Side-chain requirements of a minibinder for a Staphylococcaceae XRE family regulator

The binding site on this target, a DNA-binding XRE family transcriptional regulator from Staphylococcaceae, posed a problem of mixed chemistry. Its largely helical surface placed nonpolar side chains beside acidic ones, so a partner had to shield hydrocarbon from water without stranding charged groups away from solvent.

Target sequence: MKKFYQLYIARNEAGESTADVGKLIGLSKASYWNRENAITNFDLAEAFILAQHYGKTIEELFPEMVHMLQKKEVS

Starting minibinder, 86 residues: MDLERMARMYKEGKSAEEIKRIAKKEGVPSIKVFAFLFYHMTSKEELAKAKSKEEILEILREKLGFLSESTLEKIVEDIEILKELE

Co-folded model of the target and the binder:
């Protein structure tokens, strides 16, 4: 199963619940959980808000999403 | 003006989450919300010094190199508008 592992690690290191982090981007606990476990996708604004919250870049926090974007866009 | 309204909300102290939520409700595209947040939260000083589209684009390539050129160009257009609102 795929998930956003760096996000999972960052959230747990900060001692935050899925409900806590969901609030930061306007998501319910369940919707956030689906995003973190790659069942649904983060949009760029959501990813950016979380990156700022944890003091990381999008590339650092969401390497899985960056790889997907680079594969599709072969820019 | 969608970007102007977001700028007012930001000046009023609304959180990034609130601005995103309100903008989505009003039909603002996700990439435009991202451009707004990126400009104001990360790169405003550097982008304010840029004198051309090409200088803006080069800054974005450095910071957002994982995005396609076509996506970066859309963000450049929004950043040009944001700079004029200053």
């Amino acid at each position: 199963m795929k998930k956003f592992y760096q996000l999972y690690i960052a959230r747990n290191e900060a001692g935050e619940s899925t409900a806590d982090v969901g609030k930061l981007i306007g998501l319910s606990k369940a919707s956030y959980w689906n995003r973190e476990n790659a069942i649904t996708n983060f949009d760029l604004a959501e990813a950016f808000i979380l990156a700022q919250h944890y003091g990381k870049t999008i590339e650092e926090l969401f390497p899985e999403m960056v790889h997907m974007l680079q594969k599709k866009e072969v820019s | 003006m969608d970007l102007e309204r977001m700028a007012r909300m930001y000046k009023e102290g609304k959180s990034a989450e609130e601005i995103k939520r309100i903008a989505k409700k009003e039909g603002v595209p996700s990439i435009k919300v991202f451009a707004f947040l990126f400009y104001h939260m990360t790169s405003k000083e550097e982008l304010a010094k840029a004198k051309s589209k090409e200088e803006i684009l080069e800054i974005l390539r450095e910071k957002l190199g994982f995005l396609s050129e076509s996506t970066l160009e859309k963000i450049v257009e929004d950043i040009e508008i944001l700079k004029e609102l200053e």

Every structure and binding effect described here was computed rather than measured. Each mutant was made from the running best, initially the starting design, and compared with it. Target residues are identified as such; all others belong to the binder.

(1) The pair p.Thr42Gly and p.Phe66Tyr was predicted to stabilize the complex and became the running best. Gly42, in helix 3, largely withdrew from target Phe48. In the loop, Tyr66 kept target Glu59, Val66 and Leu69 and exchanged target Ile58 for Gln70. Its hydroxyl may have suited that partly polar patch, but neither substitution was tested alone.

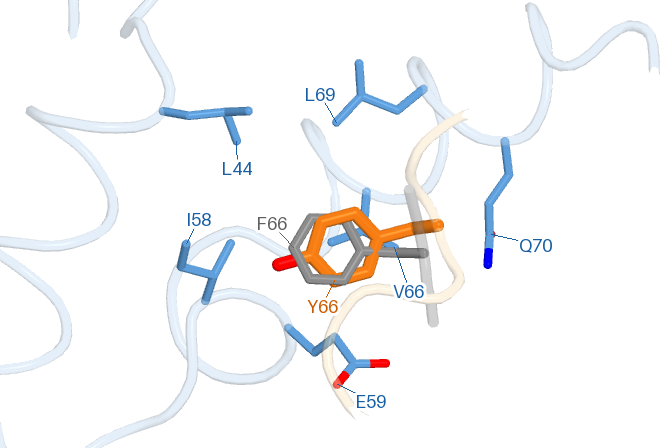
The p.Phe66Tyr substitution, old side chain gray and new orange, with target residues including Ile58, Glu59 and Gln70 in blue. In every panel, a dashed line is a polar contact in that particular model; the text follows the consensus of the predictions, so the two can differ.

(2) Combining p.Phe34Ile and p.Phe38Tyr was computed to be highly unfavorable. In helix 3, Phe34 had rested against target Leu44, Ala45 and Phe48, and Phe38 against target Phe48. The mutant could not be placed reliably, leaving its contacts unknown.

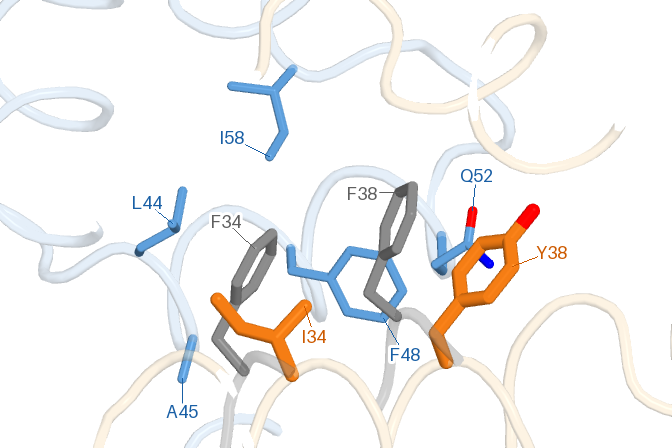
Substitutions p.Phe34Ile and p.Phe38Tyr beside target Leu44, Ala45 and Phe48.

(3) With p.Val33Tyr and p.Gly42Val, the modelled interaction became much weaker. Val33 had touched target Ala45, while Gly42 had grazed target Phe48. Enlarging both may have crowded helix 3 against the target, though no dependable binding geometry emerged to confirm this.

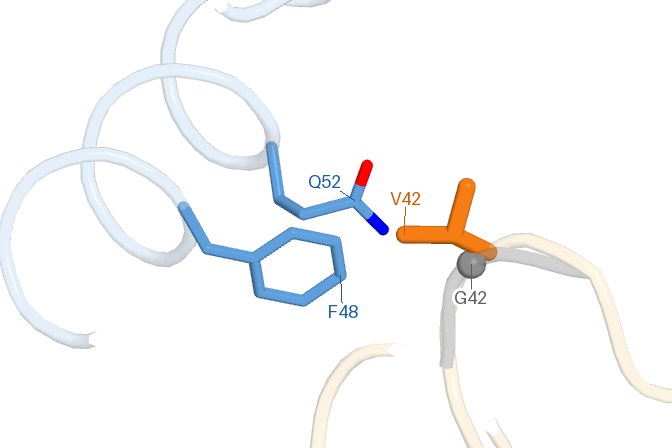
The p.Gly42Val substitution, overlaid on the earlier pose, with target Phe48 and Gln52.

(4) Together, p.Ala16Leu, p.Lys20His and p.Leu67Phe were predicted to be very harmful. In helix 2, Leu16 lost alanine's contact with target Ile49. His20 lay against target Ile25 and Ile49, without lysine's salt bridge to target Glu46 or hydrogen bond to the target Ile25 backbone. In the loop, Phe67 kept target Leu44 and added target Leu69 and Val74. This mutant could not separate the three effects.

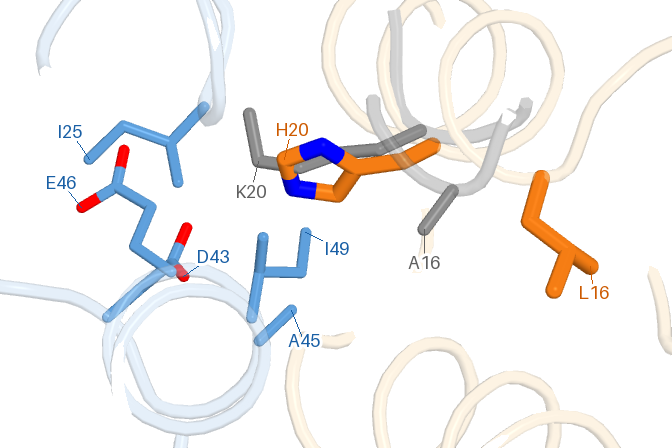
Substitutions p.Lys20His and p.Ala16Leu near target Ile25, Glu46 and Ile49.

(5) Alone, p.Lys20His was predicted to be helpful and was carried forward. Histidine traded lysine's polar bonds for packing against target Ile25, Ala45, Glu46 and Ile49, while Lys24 gained a salt bridge to target Asp43. A compact polar ring plausibly suited this boundary between nonpolar and acidic residues. The previous loss therefore appeared to involve Leu16, Phe67 or both.

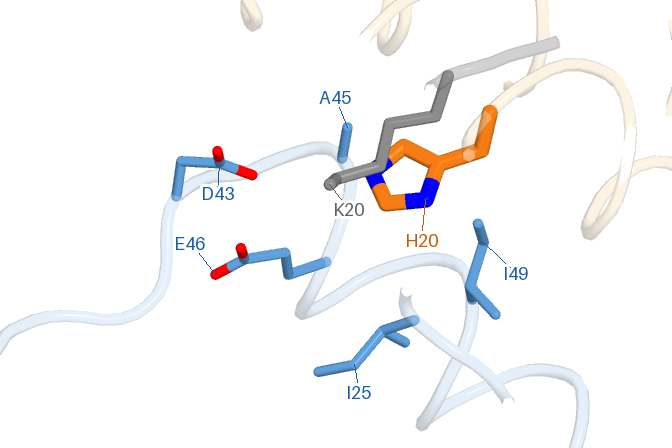
The p.Lys20His substitution among target Ile25, Asp43, Ala45, Glu46 and Ile49.

(6) The combination of p.Ser30His, p.Gly42Phe and p.Ser68Lys was predicted to destabilize the complex. His30 still met target Asp43, Lys68 remained marginal to target Glu73, and Phe42 packed against target Phe48, which glycine had only skimmed. These contacts did not explain the decline.

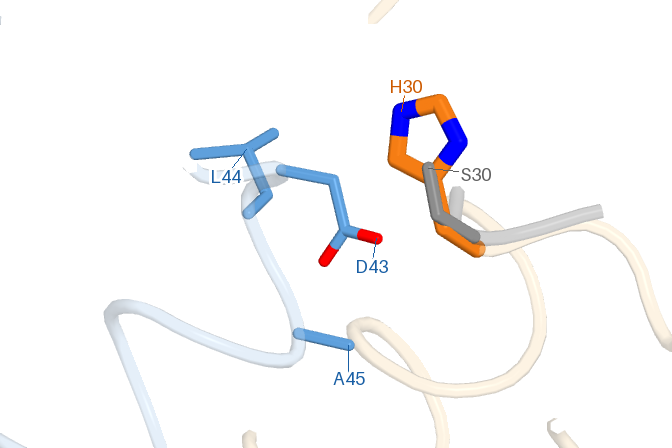
The p.Ser30His substitution beside target Asp43, Leu44 and Ala45.

(7) The substitution p.Leu3Phe was predicted to be harmless, making little difference, and was not retained. Neither side chain at this helix 1 position made lasting contact with the target.

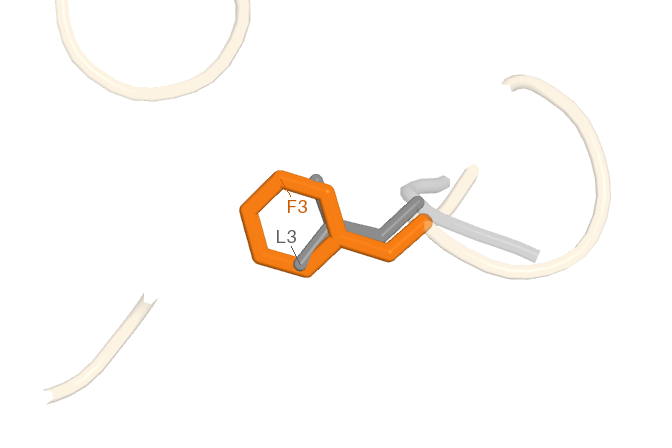
The p.Leu3Phe substitution, with no target residue near enough to draw.

(8) Pairing p.Val33Ile with p.Phe34Trp was predicted to destabilize the complex severely. The original residues had together covered target Leu44, Ala45 and Phe48. Extra bulk may have been hard to accommodate there, but the mutant's position was too uncertain to tell.

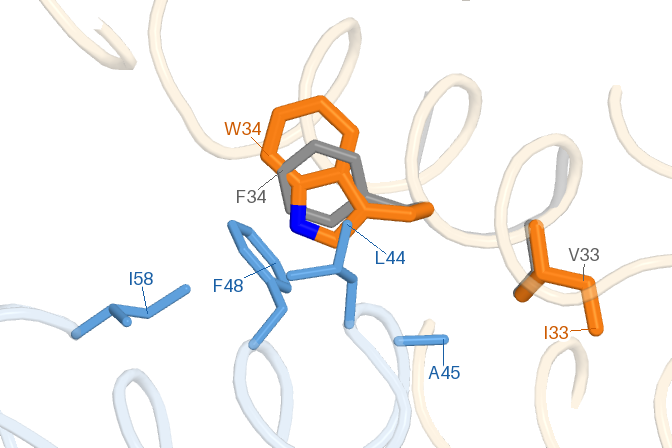
Substitutions p.Phe34Trp and p.Val33Ile with target Leu44, Ala45 and Phe48.

(9) Introducing p.Gly42Phe and p.Leu67Phe was computed to be strongly unfavorable. Gly42 had lain at the edge of target Phe48, and Leu67 against target Leu44; no trustworthy arrangement was found afterwards. Each new ring had appeared in an earlier unfavorable mutant, but neither was isolated.

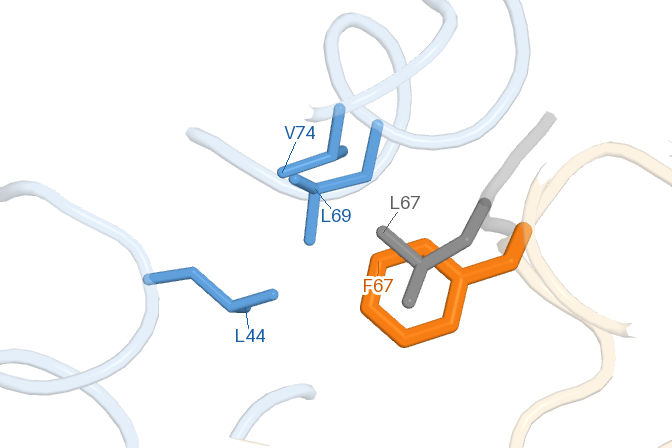
The p.Leu67Phe substitution near target Leu44, Leu69 and Val74.

(10) After p.Phe34Leu and p.Tyr66Phe, the modelled interaction was far weaker. Leu34 still touched target Leu44 and Phe48, while Phe66 lost target Gln70 and gained target Leu44 and Ile58. Additional nonpolar neighbors thus did not ensure a better prediction.

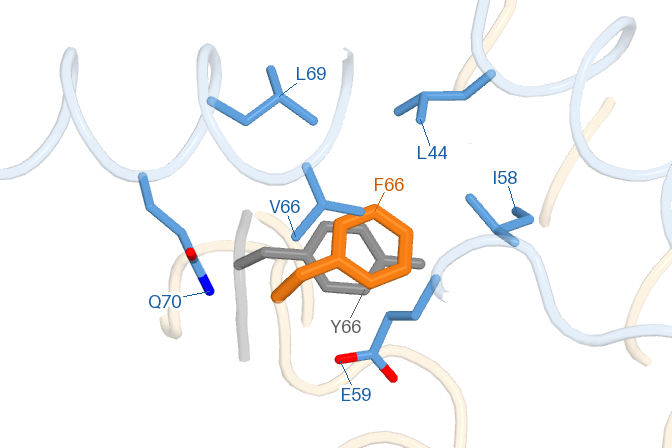
The p.Tyr66Phe substitution with target Leu44, Ile58 and Gln70.

(11) On its own, p.His20Trp was predicted to be very harmful. Tryptophan met the same target residues as histidine, but Val33 lost target Ala45 and Lys24 lost its salt bridge to target Asp43. That bridge had also vanished harmlessly in mutant 7, so a poorer fit of the larger ring seemed the likelier cause.

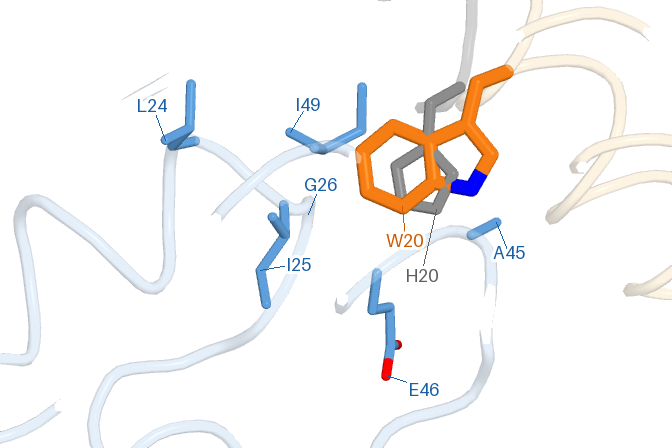
The p.His20Trp substitution among target Ile25, Ala45, Glu46 and Ile49.

(12) Jointly, p.Leu3Phe, p.Ser15Thr and p.Glu17Val were computed to be favorable, and all entered the running best. Positions 3 and 15 had no persistent target contact before or after. Val17, like glutamate, touched target Leu24. A nonpolar side chain may have matched that leucine better, although its contribution was not isolated.

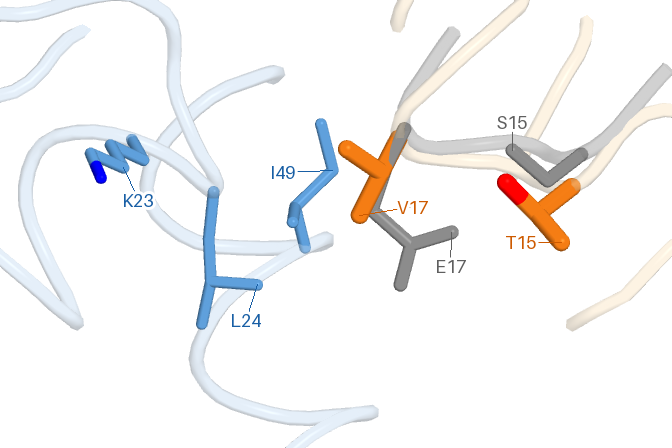
Substitutions p.Glu17Val and p.Ser15Thr near target Lys23, Leu24 and Ile49.

(13) The substitution p.Phe38Ala was predicted to destabilize the complex greatly. Alanine scarcely reached target Phe48, against which the ring had packed. No other contact changed, suggesting that covering this aromatic side chain mattered.

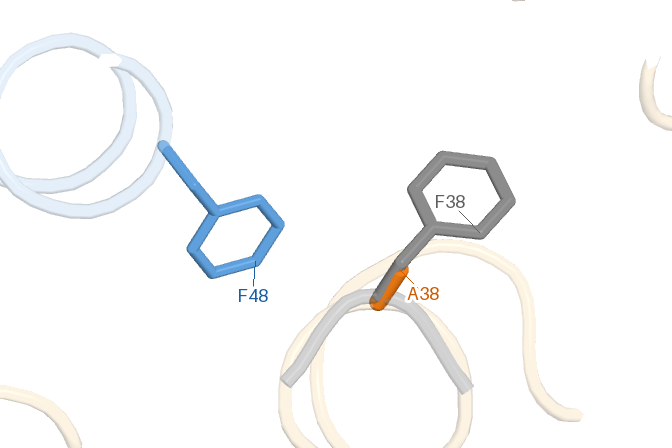
The p.Phe38Ala substitution beside target Phe48.

(14) By itself, p.Phe34Leu made the modelled interaction much weaker. Leucine kept target Leu44 and Phe48 but lost target Ala45. Hydrophobicity alone seemed insufficient: a flat ring probably filled this space better than a branched chain. This substitution could also have accounted for mutant 10.

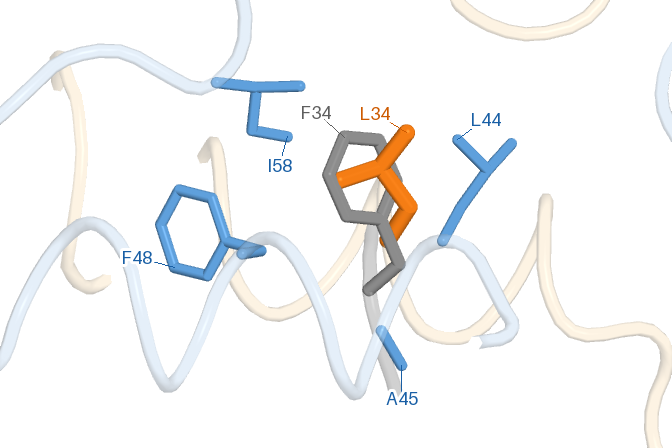
The p.Phe34Leu substitution with target Leu44, Ala45 and Phe48.

(15) The pair p.Phe34Met and p.Met41Gln was computed to be highly unfavorable. Met34, like leucine, lost target Ala45. Gln41 gave up methionine's packing against target Phe48 and showed a backbone hydrogen bond to target Gln52. Thinner nonpolar coverage at either position may have been responsible.

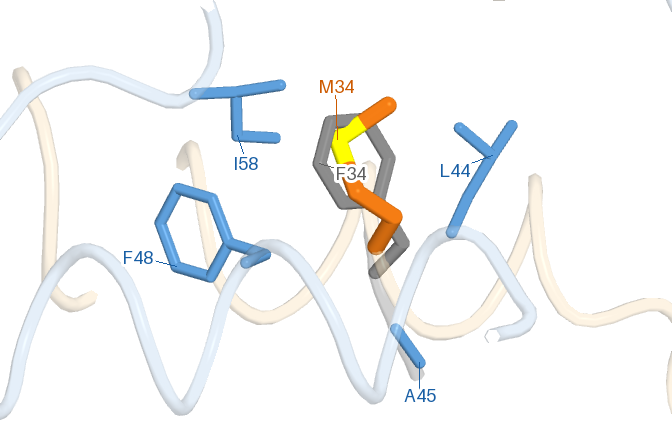
The p.Phe34Met substitution with target Leu44, Ala45 and Phe48.

(16) Combining p.Val17Asn, p.Leu37Val and p.Phe38Arg was predicted to be severely harmful. Val17 had contacted target Leu24, Leu37 target Phe48 and Ile49, and Phe38 target Phe48. No reliable complex emerged, perhaps because polar, shortened and charged side chains suited these nonpolar partners poorly.

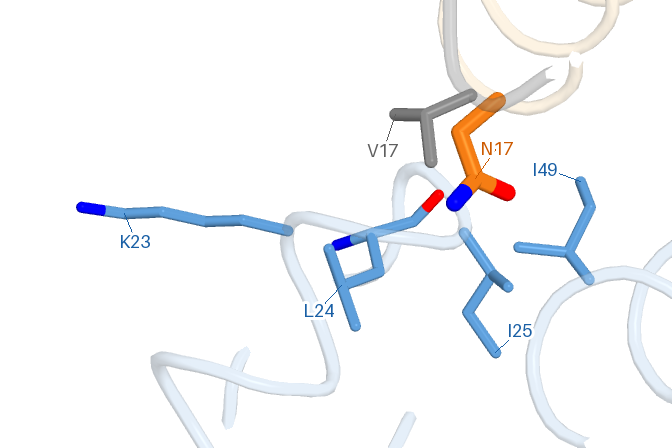
The p.Val17Asn substitution, overlaid on the earlier pose, near target Leu24 and Ile25.

(17) With p.Phe34Leu and p.Tyr66Met, the modelled interaction grew far weaker. Leu34 again lost target Ala45, while Met66 gained target Ile58 but released target Leu69 and Gln70. Since Leu34 alone had been so costly, methionine's effect remained unresolved.

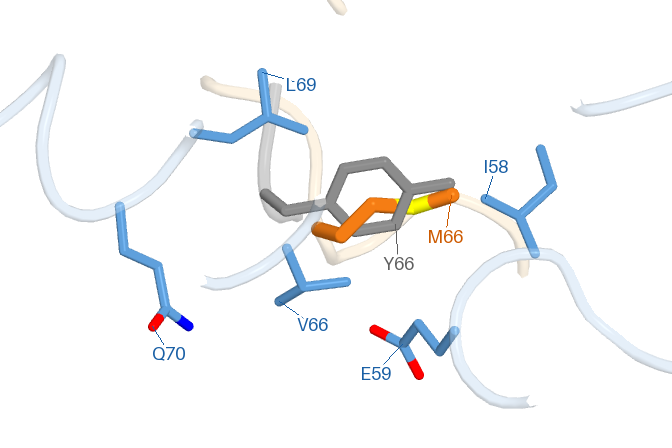
The p.Tyr66Met substitution with target Ile58, Leu69 and Gln70.

(18) Together, p.Val17Gly, p.His20Asn and p.Phe38Asn were predicted to destabilize the complex. Gly17 only brushed target Leu24 and its surroundings, and Asn20 kept target Ile49 but lost target Ile25. Asn38 still reached target Phe48, which might explain why the decline was smaller than with alanine there.

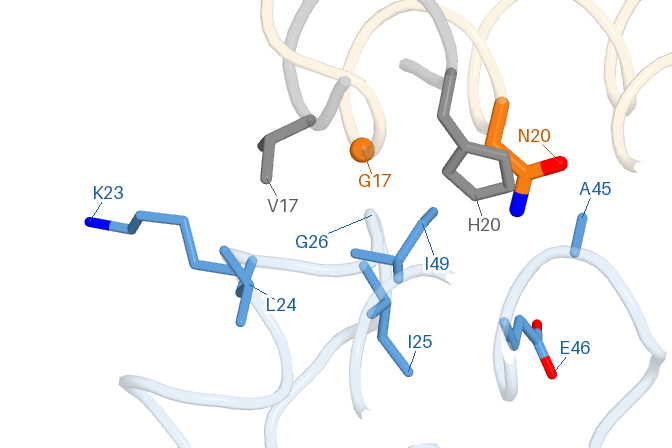
Substitutions p.His20Asn and p.Val17Gly near target Leu24, Ile25 and Ile49.

(19) The set p.Phe34Leu, p.Phe38Gln and p.Tyr66Phe was computed to be strongly unfavorable. Gln38 retained target Phe48, but Leu34 lost target Ala45, Phe66 lost target Gln70, and His20 left target Ile25 and Ile49. Leu34 again obscured the other substitutions' effects.

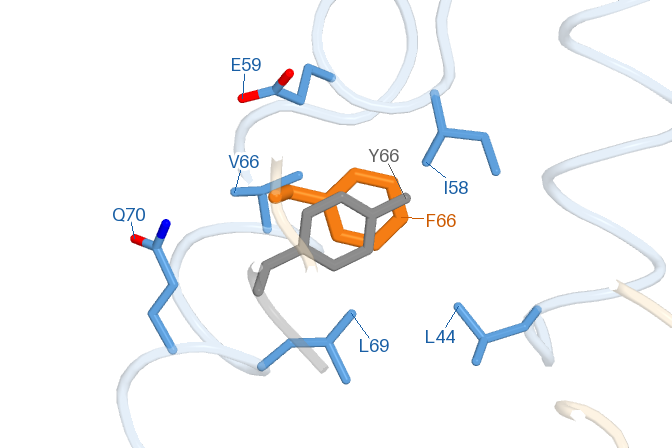
The p.Tyr66Phe substitution among target Glu59, Val66, Leu69 and Gln70.

Mutant 12 was the best design overall, with a modelled interaction far stronger than that of the starting design. It carried p.Leu3Phe, p.Ser15Thr, p.Glu17Val, p.Lys20His, p.Thr42Gly and p.Phe66Tyr.

Final sequence: MDFERMARMYKEGKTAVEIHRIAKKEGVPSIKVFAFLFYHMGSKEELAKAKSKEEILEILREKLGYLSESTLEKIVEDIEILKELE

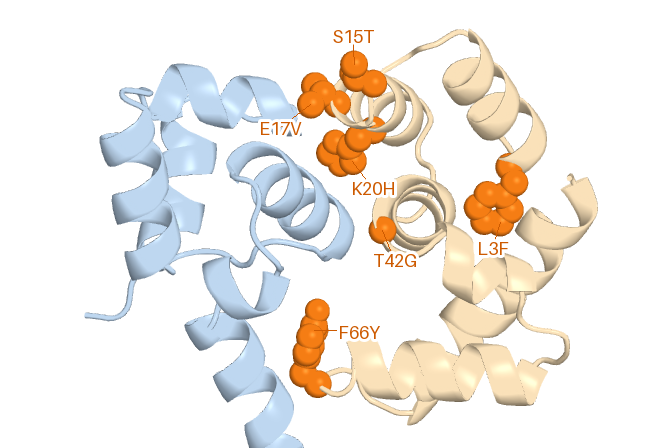
The final complex, target pale blue and binder pale orange, with side chains that differ from the start as orange spheres.

The predictions favored a nonpolar face on helix 3, formed by Val33, Phe34, Leu37, Phe38 and Met41, over target Leu44, Ala45, Phe48 and Ile49. Single substitutions gave the firmest evidence: phenylalanine was preferred to leucine at position 34 and to alanine at 38, and histidine to both lysine and tryptophan at 20, beside target Ile25 and Ile49. Support for Val17 against target Leu24, for Gly42, and for Tyr66 against target Glu59, Val66, Leu69 and Gln70 came only from combinations.

The predictions argued against replacing Phe34 or Phe38 and, less conclusively, against adding bulk at positions 16, 33, 42 and 67. Overall, they favored closely fitted phenyl rings at the nonpolar center of the site, flanked by rings bearing polar groups where the surface turned acidic.